Shaping a nanobody against a Streptomyces ATP-binding protein

The target is an ATP-binding protein from Streptomyces, or possibly one domain of it. Its site consists of a beta strand, the loop leading into that strand, and the helical surface alongside. Every structure and outcome here is a computed view of the interface, and none comes from an experiment.

Target sequence: MAHGPRAPREARRIARGVLEEAWRVGGETVDAMLLVVSELVTNAVEHARPHLSLRLHREHADRRIWISLTDGGPAAREGAWTASCAADEHGRGMAVIAALSAAHGTSTHPDGRATHWACLRTPA

Starting nanobody sequence: QVQLVESGGGSVQAGGSLRLSCAASGSLSRFQQMAWFRQAPGKGREGVAVIGRGTSYADAVKGRFTISQDNAKNTLYLQMNSLKPEDTAMYYCAASNSYIIYLDGGFFPEYDYWGQGTQVTVSS

The predicted pose of the binder on its target:
Amino acid sequence: MAHGPRAPREARRIARGVLEEAWRVGGETVDAMLLVVSELVTNAVEHARPHLSLRLHREHADRRIWISLTDGGPAAREGAWTASCAADEHGRGMAVIAALSAAHGTSTHPDGRATHWACLRTPA
Amino acid sequence: QVQLVESGGGSVQAGGSLRLSCAASGSLSRFQQMAWFRQAPGKGREGVAVIGRGTSYADAVKGRFTISQDNAKNTLYLQMNSLKPEDTAMYYCAASNSYIIYLDGGFFPEYDYWGQGTQVTVSS
Repeated sequence: MAHGPRAPREARRIARGVLEEAWRVGGETVDAMLLVVSELVTNAVEHARPHLSLRLHREHADRRIWISLTDGGPAAREGAWTASCAADEHGRGMAVIAALSAAHGTSTHPDGRATHWACLRTPA
Repeated sequence: QVQLVESGGGSVQAGGSLRLSCAASGSLSRFQQMAWFRQAPGKGREGVAVIGRGTSYADAVKGRFTISQDNAKNTLYLQMNSLKPEDTAMYYCAASNSYIIYLDGGFFPEYDYWGQGTQVTVSS
């Protein structure tokens, strides 16, 4: 099981290294991407079963970065994190992801795992 | 089209060493992350070592195994020292176009490209 308070911070730290150091993404764009990372990881820690993996993918041709989080599926009977009845921060997290992303969505896998993804554009 | 071909497996006595190689059909720089996995008879495929921005190891092999790569030769390596009978397995090379960050446990086989494997057998 992921330990809740440390997972979003660790995810942001590692993602920042990839975005800034490996891919040299610019400052405001990095901040938006790290906010999306934080929201995806926080939602999974709060509402989903382990194990958690974060995938960062860069599409060079289209100047897009894909951020996805795969988890073990919903932890509660209330279902996916978008269906949580405690929507104050959860609902705000999805609104933040929607506002910052060119596209976003959720996929489920036959084995019960779920992937939550967002696509953001990078400047020229 | 990506091809990965492992070599260097064989039989060795406990305490011995082997170095596995994984030759890629193209430049390693196209991959964001590479890894070694292994599968013992009757068990699932488990992660052994990962190399990307840095390196990570399964607890069972820390201090004994070293992952490295030579970009000039387009080759990934696994140096295996102090081998034990429980290291007996088919070893697989894997590569990803994405960075994969594991937030709460082991290395899962989410990689894009796989070799056919090389057998390592460690006798007592």

Residues are numbered sequentially along each chain, without an antibody numbering scheme. The binder's CDR3 runs along the strand, with Y99, I101 and L103 making backbone hydrogen bonds to target L56, L54 and L52. Binder Q32 in CDR1 and R53 in CDR2 reach the neighbouring helix. Each mutant is built on and compared with the incumbent, the best design so far, which at first is the starting nanobody.

The mutant Y99F with Y102T is predicted to be harmful. Without its hydroxyl, position 99 still lies against target V18 and W23 but loses A22, and T102 only grazes target S53, where tyrosine rested. Binder I101 and D104 also shed contacts, so the cost may be spread along the loop.

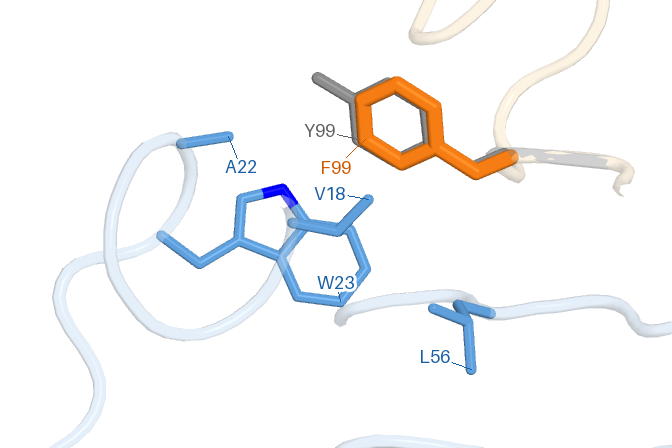
Y99F beside target V18, A22, W23 and L56, with the old side chain gray, the new one orange and target residues blue. Only one of the repeated predictions is pictured each time, with dashes for its possible hydrogen bonds; some don't hold up in repeat predictions, and the text doesn't count them.

Combining S98W with Y99T is predicted to be severely harmful. In the incumbent, S98 hydrogen-bonds to target R55 and H57 while Y99 covers the helix. The mutant has no reliable placement on the target. Tryptophan may crowd the strand, or threonine may leave the helix uncovered.

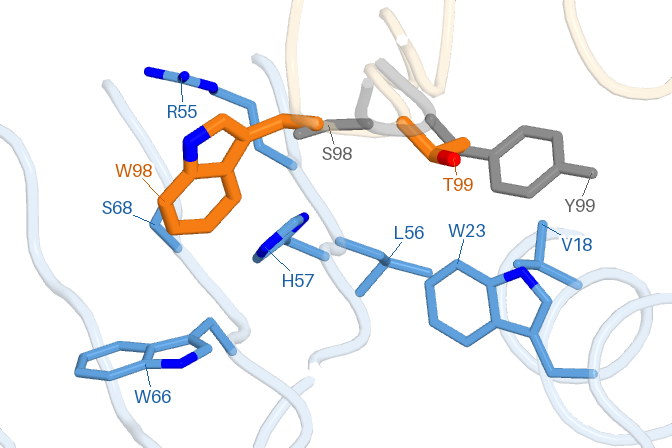
S98W and Y99T with target V18, W23, R55, L56 and H57.

R53S with I101V comes out as harmful in the prediction. Serine gives up the arginine's salt bridge to target E21 and its contacts with G17 and V18. Valine keeps the backbone bond and touches target I14, but no longer packs against L54 or L56. Both mutations shorten a side chain, and either could explain the loss.

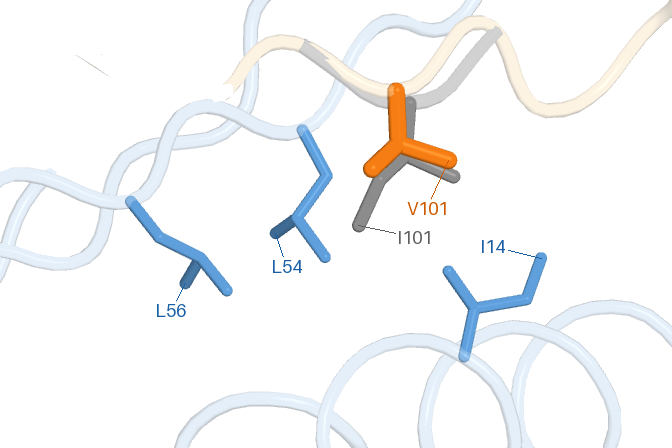
I101V beside target I14, L54 and L56.

The pair Q32W and Y99L is also predicted to be harmful. W32 exchanges a hydrogen bond to target W23 for packing against W23 and H60. L99, like phenylalanine before it, retains target V18 and W23 but misses A22, which suggests that tyrosine's reach may matter.

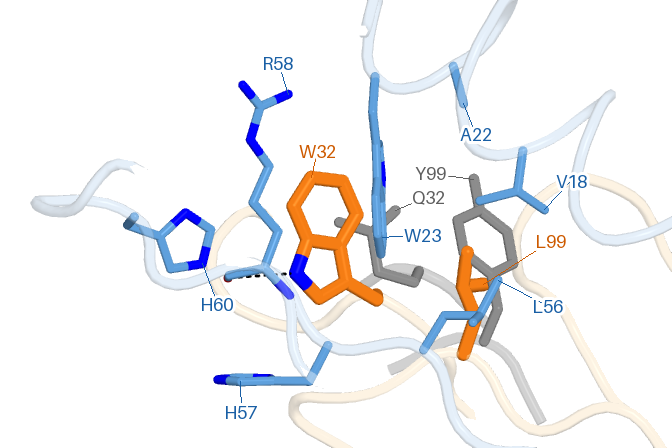
Y99L and Q32W near target V18, A22, W23 and H60.

For L103H with F108Y, the predicted effect is very harmful. Leucine sits among the nonpolar target residues A11, V41 and L52, whereas histidine loses that packing and the backbone bond to L52. Y108 adds hydrogen bonds to target H51 without rescuing the mutant. A polar ring is plausibly a poor fit for the leucine's hydrophobic niche.

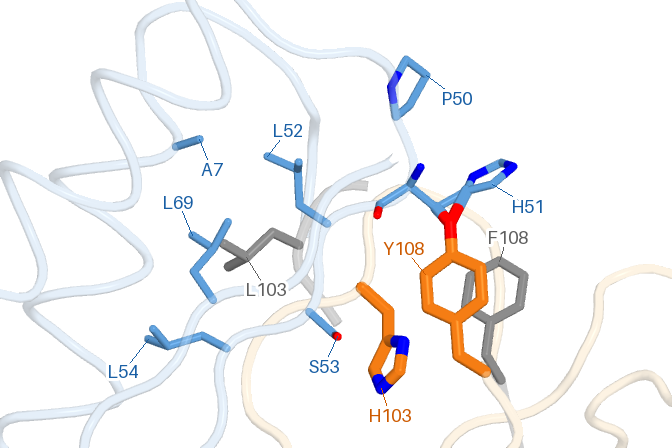
L103H and F108Y with target A7, H51, L52, S53 and L54.

L103N with F108L is predicted to do severe harm as well. No dependable arrangement of the complex emerges, so there are no new contacts to inspect. Asparagine is close to leucine in size but polar, which again points to position 103, although the ring that lay against target H51 is removed too.

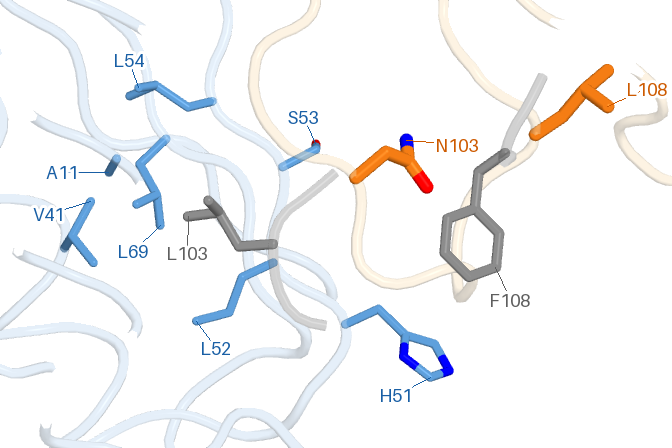
L103N and F108L, overlaid on the incumbent's pose, near target A11, V41, H51 and L52.

M34V with R53Y is predicted to be helpful. Position 34 has no lasting target contact before or after. Y53 lies against target G17 and V18, giving up arginine's salt bridge to E21 and its hydrogen bond to the G17 backbone. A flat ring may suit the helix surface that a glycine leaves open, or V34 may act indirectly. Both mutations pass into the new incumbent.

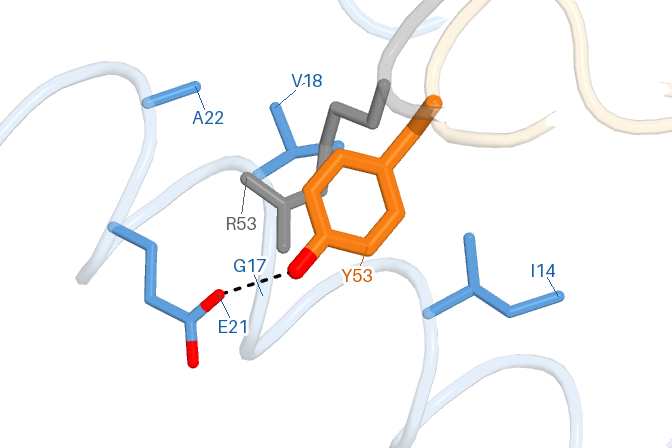
R53Y beside target I14, G17, V18, E21 and A22.

The mutant S98G with L103F is predicted to be strongly harmful. Glycine removes the serine's hydrogen bonds to target R55 and H57. F103 keeps its backbone bond but loses target V41 and leans on S53 and L54. Binder N97, Y99 and I101 lose contacts too, as if added flexibility or added bulk disturbs the loop's fit.

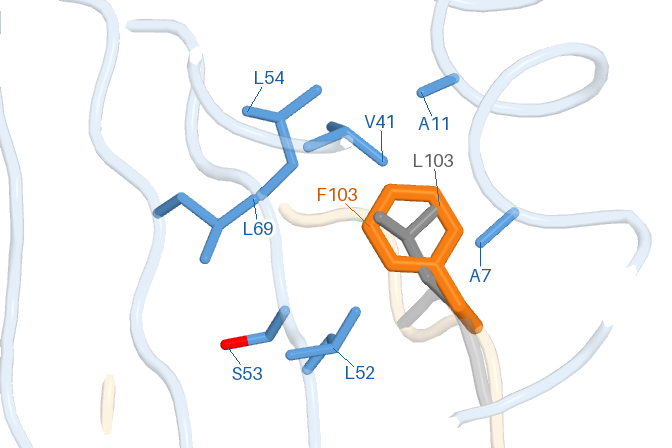
L103F among target A11, V41, L52, S53 and L54.

Together, Y53W, Y102I and D104L are predicted to be harmful. W53 spreads onto target E21 and A22, but I102 only brushes the strand. L104 keeps a backbone bond to target L52 while losing the aspartate's hydrogen bond to H51. More nonpolar surface does not necessarily repay the loss of a well-placed polar contact.

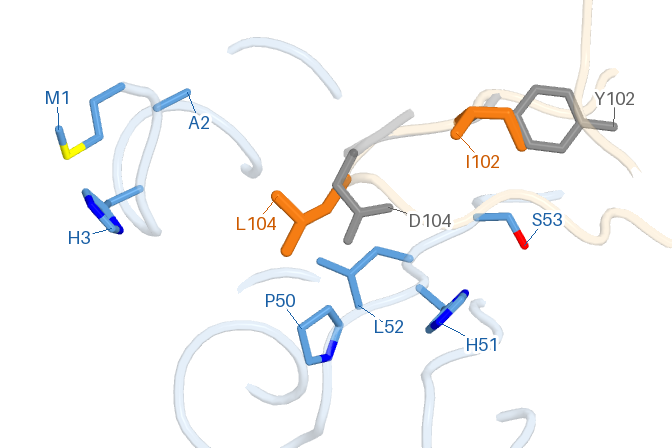
D104L and Y102I near target P50, H51, L52 and S53.

The prediction for I100T, Y102R and L103F is severely harmful. The original residues rest against target R55, S53 and the niche around V41, respectively, and the mutant cannot be placed with confidence. Phenylalanine at 103 again accompanies a large setback, though it is not tested alone.

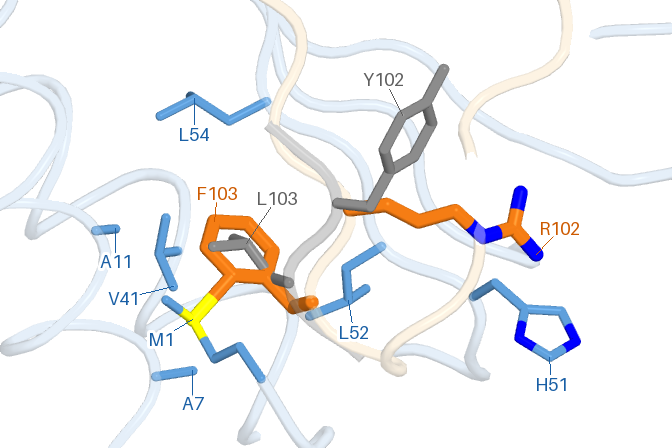
L103F and Y102R with target A7, A11, V41, H51 and L52.

Y102F, L103V and F108L make a mutant predicted to be harmful. F102 still meets target S53, and V103 keeps target V41 and L52 while trading A11 for A7. L108 makes no persistent contact. The setback is milder than in the other mutants at 103, consistent with a preference for an aliphatic side chain there.

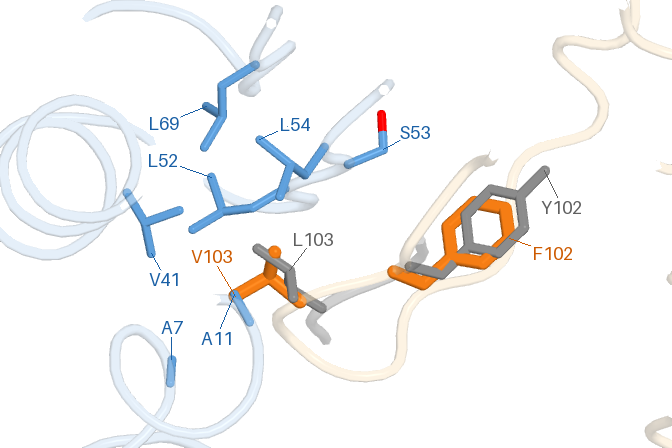
L103V and Y102F beside target A7, A11, V41, L52 and S53.

Y99T with D104F is predicted to be harmful. T99 holds the backbone bond to target L56 but loses the packing on V18, A22 and W23. F104 touches target P50 and L52 and forfeits the hydrogen bond to H51. The backbone pairing survives at both positions, which suggests that their side chains make a contribution of their own.

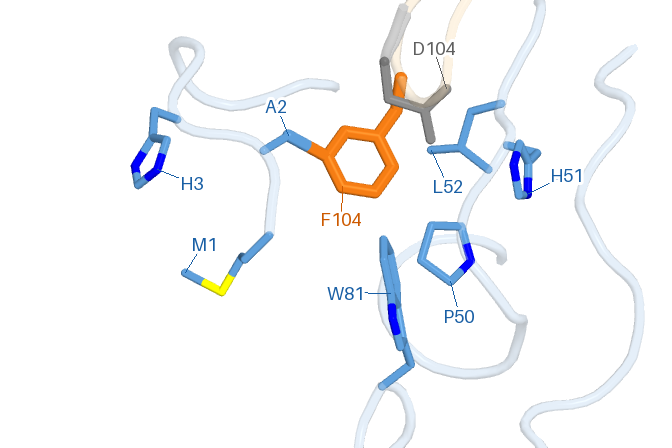
D104F near target A2, H3, P50, H51 and L52.

The combination Y53D, S96L and F108L is predicted to be very harmful. It yields no trustworthy pose, so contacts cannot identify the cause. One possibility is that aspartate both removes the ring from target G17 and V18 and brings a negative charge near target E21. Leucine also adds bulk at 96, where serine only skimmed target R55.

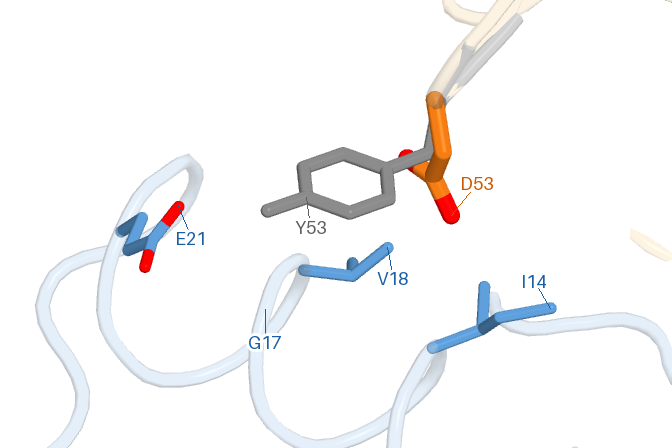
Y53D, overlaid on the incumbent's pose, with target I14, G17, V18 and E21.

With S98A, Y99D and I101V, the predicted harm is again large, and the binder's position becomes uncertain. Alanine lacks the hydroxyl that suits target R55 and H57, aspartate puts a charge where tyrosine covered a nonpolar patch, and valine offers less surface to target L54 and L56. Any of these could contribute.

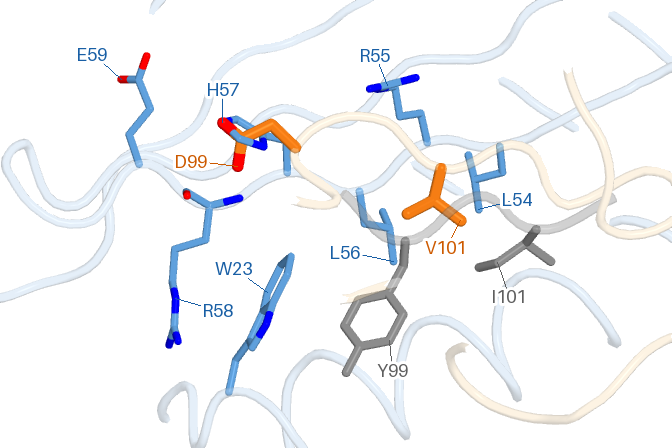
Y99D and I101V, overlaid on the incumbent's pose, near target W23, L54, R55, L56 and H57.

G106E with F108R is predicted to be helpful. Glycine hardly reached target H51, whereas E106 lies against it and forms a hydrogen bond. R108 loses the phenylalanine's packing on target H51 and S53 and sits near the like charge of target R113. The contacts make E106 the likelier source of the gain, but the two are not separated, and both enter the incumbent.

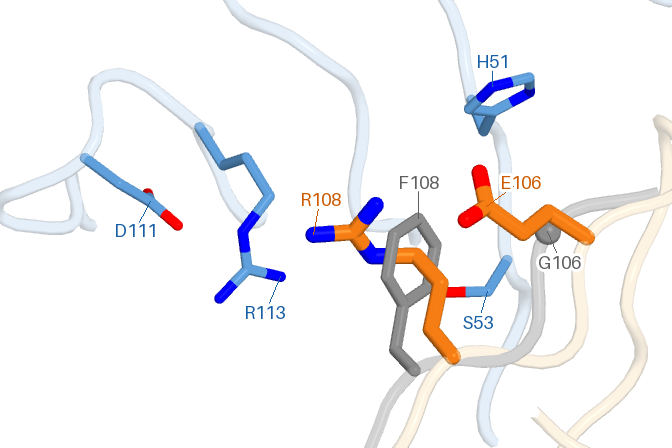
F108R and G106E with target H51, S53, D111 and R113.

For I101F with R108L, the prediction is harmful. F101 retains the isoleucine's contacts and adds target V18, while L108 removes the charge beside target R113. Both look reasonable, so the contacts do not readily explain the result. Binder Y99 does lose target A22, perhaps because the larger ring crowds it.

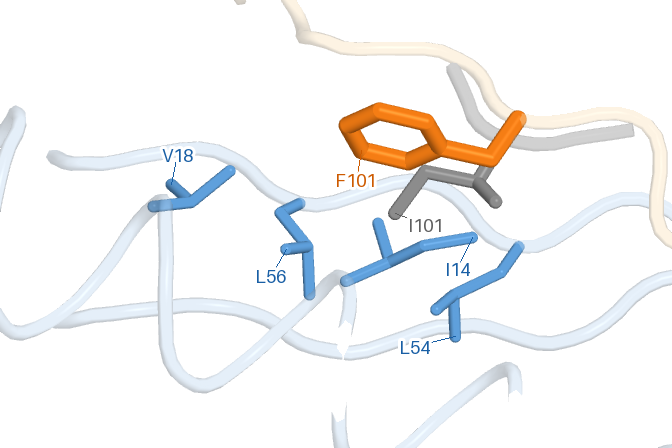
I101F among target I14, V18, L54 and L56.

R30S with R108L is predicted to be harmless, with no clear gain, and the incumbent stays. Position 30 has no stable target contact in either form, and L108 only skims target H51 and S53. Since R108L is tolerated here, I101F becomes the likelier cause of the preceding loss.

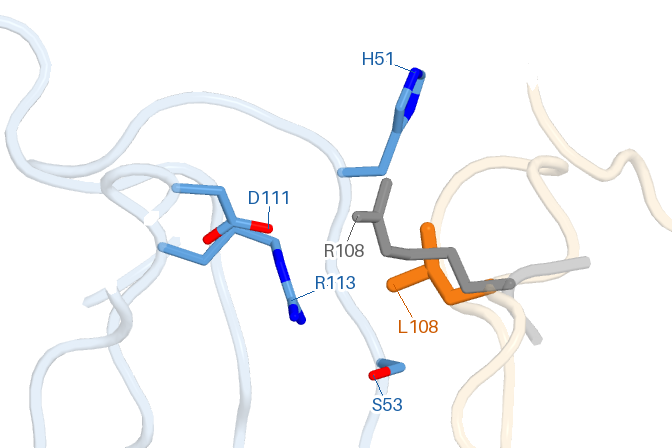
R108L beside target H51, S53, D111 and R113.

The mutant G54I, N97K and R108L is predicted to be helpful. I54 lightly touches target I14, which binder Y53 now also contacts, and L108 settles against target H51, removing the like-charge pairing. Against this, K97 loses a backbone hydrogen bond to target H57, E106 loses its hydrogen bond to target H51, and I101 loses target L56. R108L brought no gain alongside R30S, so the benefit probably needs G54I or N97K, perhaps through a better-seated CDR2. All three mutations are kept.

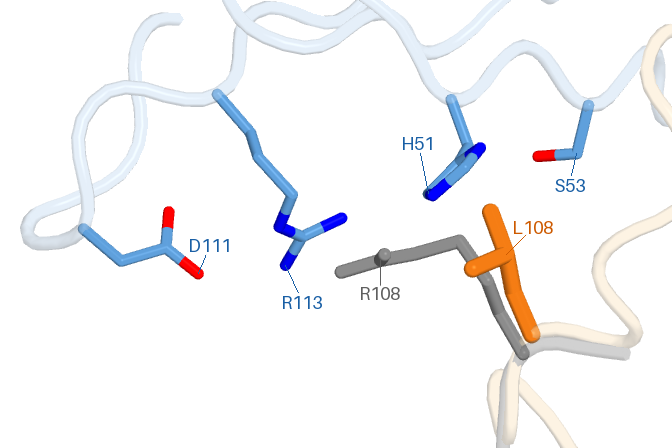
R108L with target H51, S53, D111 and R113 around it.

This incumbent is the best design overall and is predicted to be far better than the start. It carries M34V, R53Y, G54I, N97K, G106E and F108L. In its confidently modelled interface, Y53 also hydrogen-bonds to target E21, and E110 forms a salt bridge with target R113.

Final nanobody sequence: QVQLVESGGGSVQAGGSLRLSCAASGSLSRFQQVAWFRQAPGKGREGVAVIGYITSYADAVKGRFTISQDNAKNTLYLQMNSLKPEDTAMYYCAASKSYIIYLDGEFLPEYDYWGQGTQVTVSS

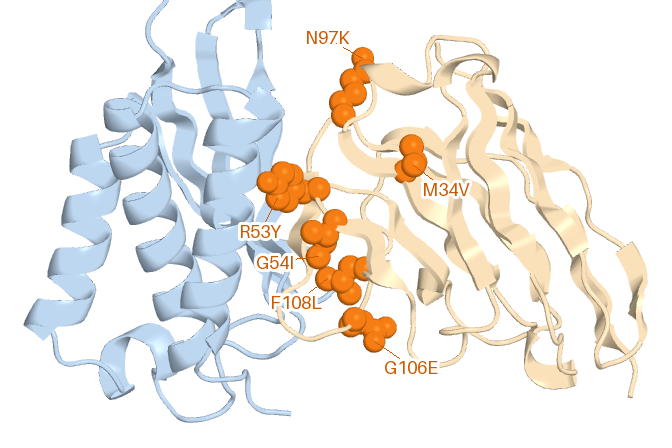
The whole final complex, with the target pale blue, the binder pale orange and side chains that differ from the start as orange spheres.

The predictions favor a binder whose CDR3 pairs with the target strand through the backbones of positions 99, 101 and 103, with hydrophobic side chains of fitting size. These are tyrosine at 99 for target V18, A22 and W23, isoleucine at 101 for target I14 and L54, and leucine at 103 for target A11, V41 and L52. Around this core they favor a small hydrogen-bonding serine at 98 for target R55 and H57, aspartate at 104 and glutamate at 106 beside target H51, and tyrosine at 53 over target G17 and V18. Position 108 is more permissive, with phenylalanine, arginine and leucine each appearing in an incumbent.

Because the mutations come in groups, the warnings about single positions are inferences. The predictions argue against polar or aromatic residues at 103, shorter or charged ones at 99, smaller or larger ones at 101, hydrophobic replacements at 104, small polar or acidic ones at 53, and loss of the serine at 98. They favor keeping the CDR3 segment from 98 to 104 intact and adjusting the residues around it.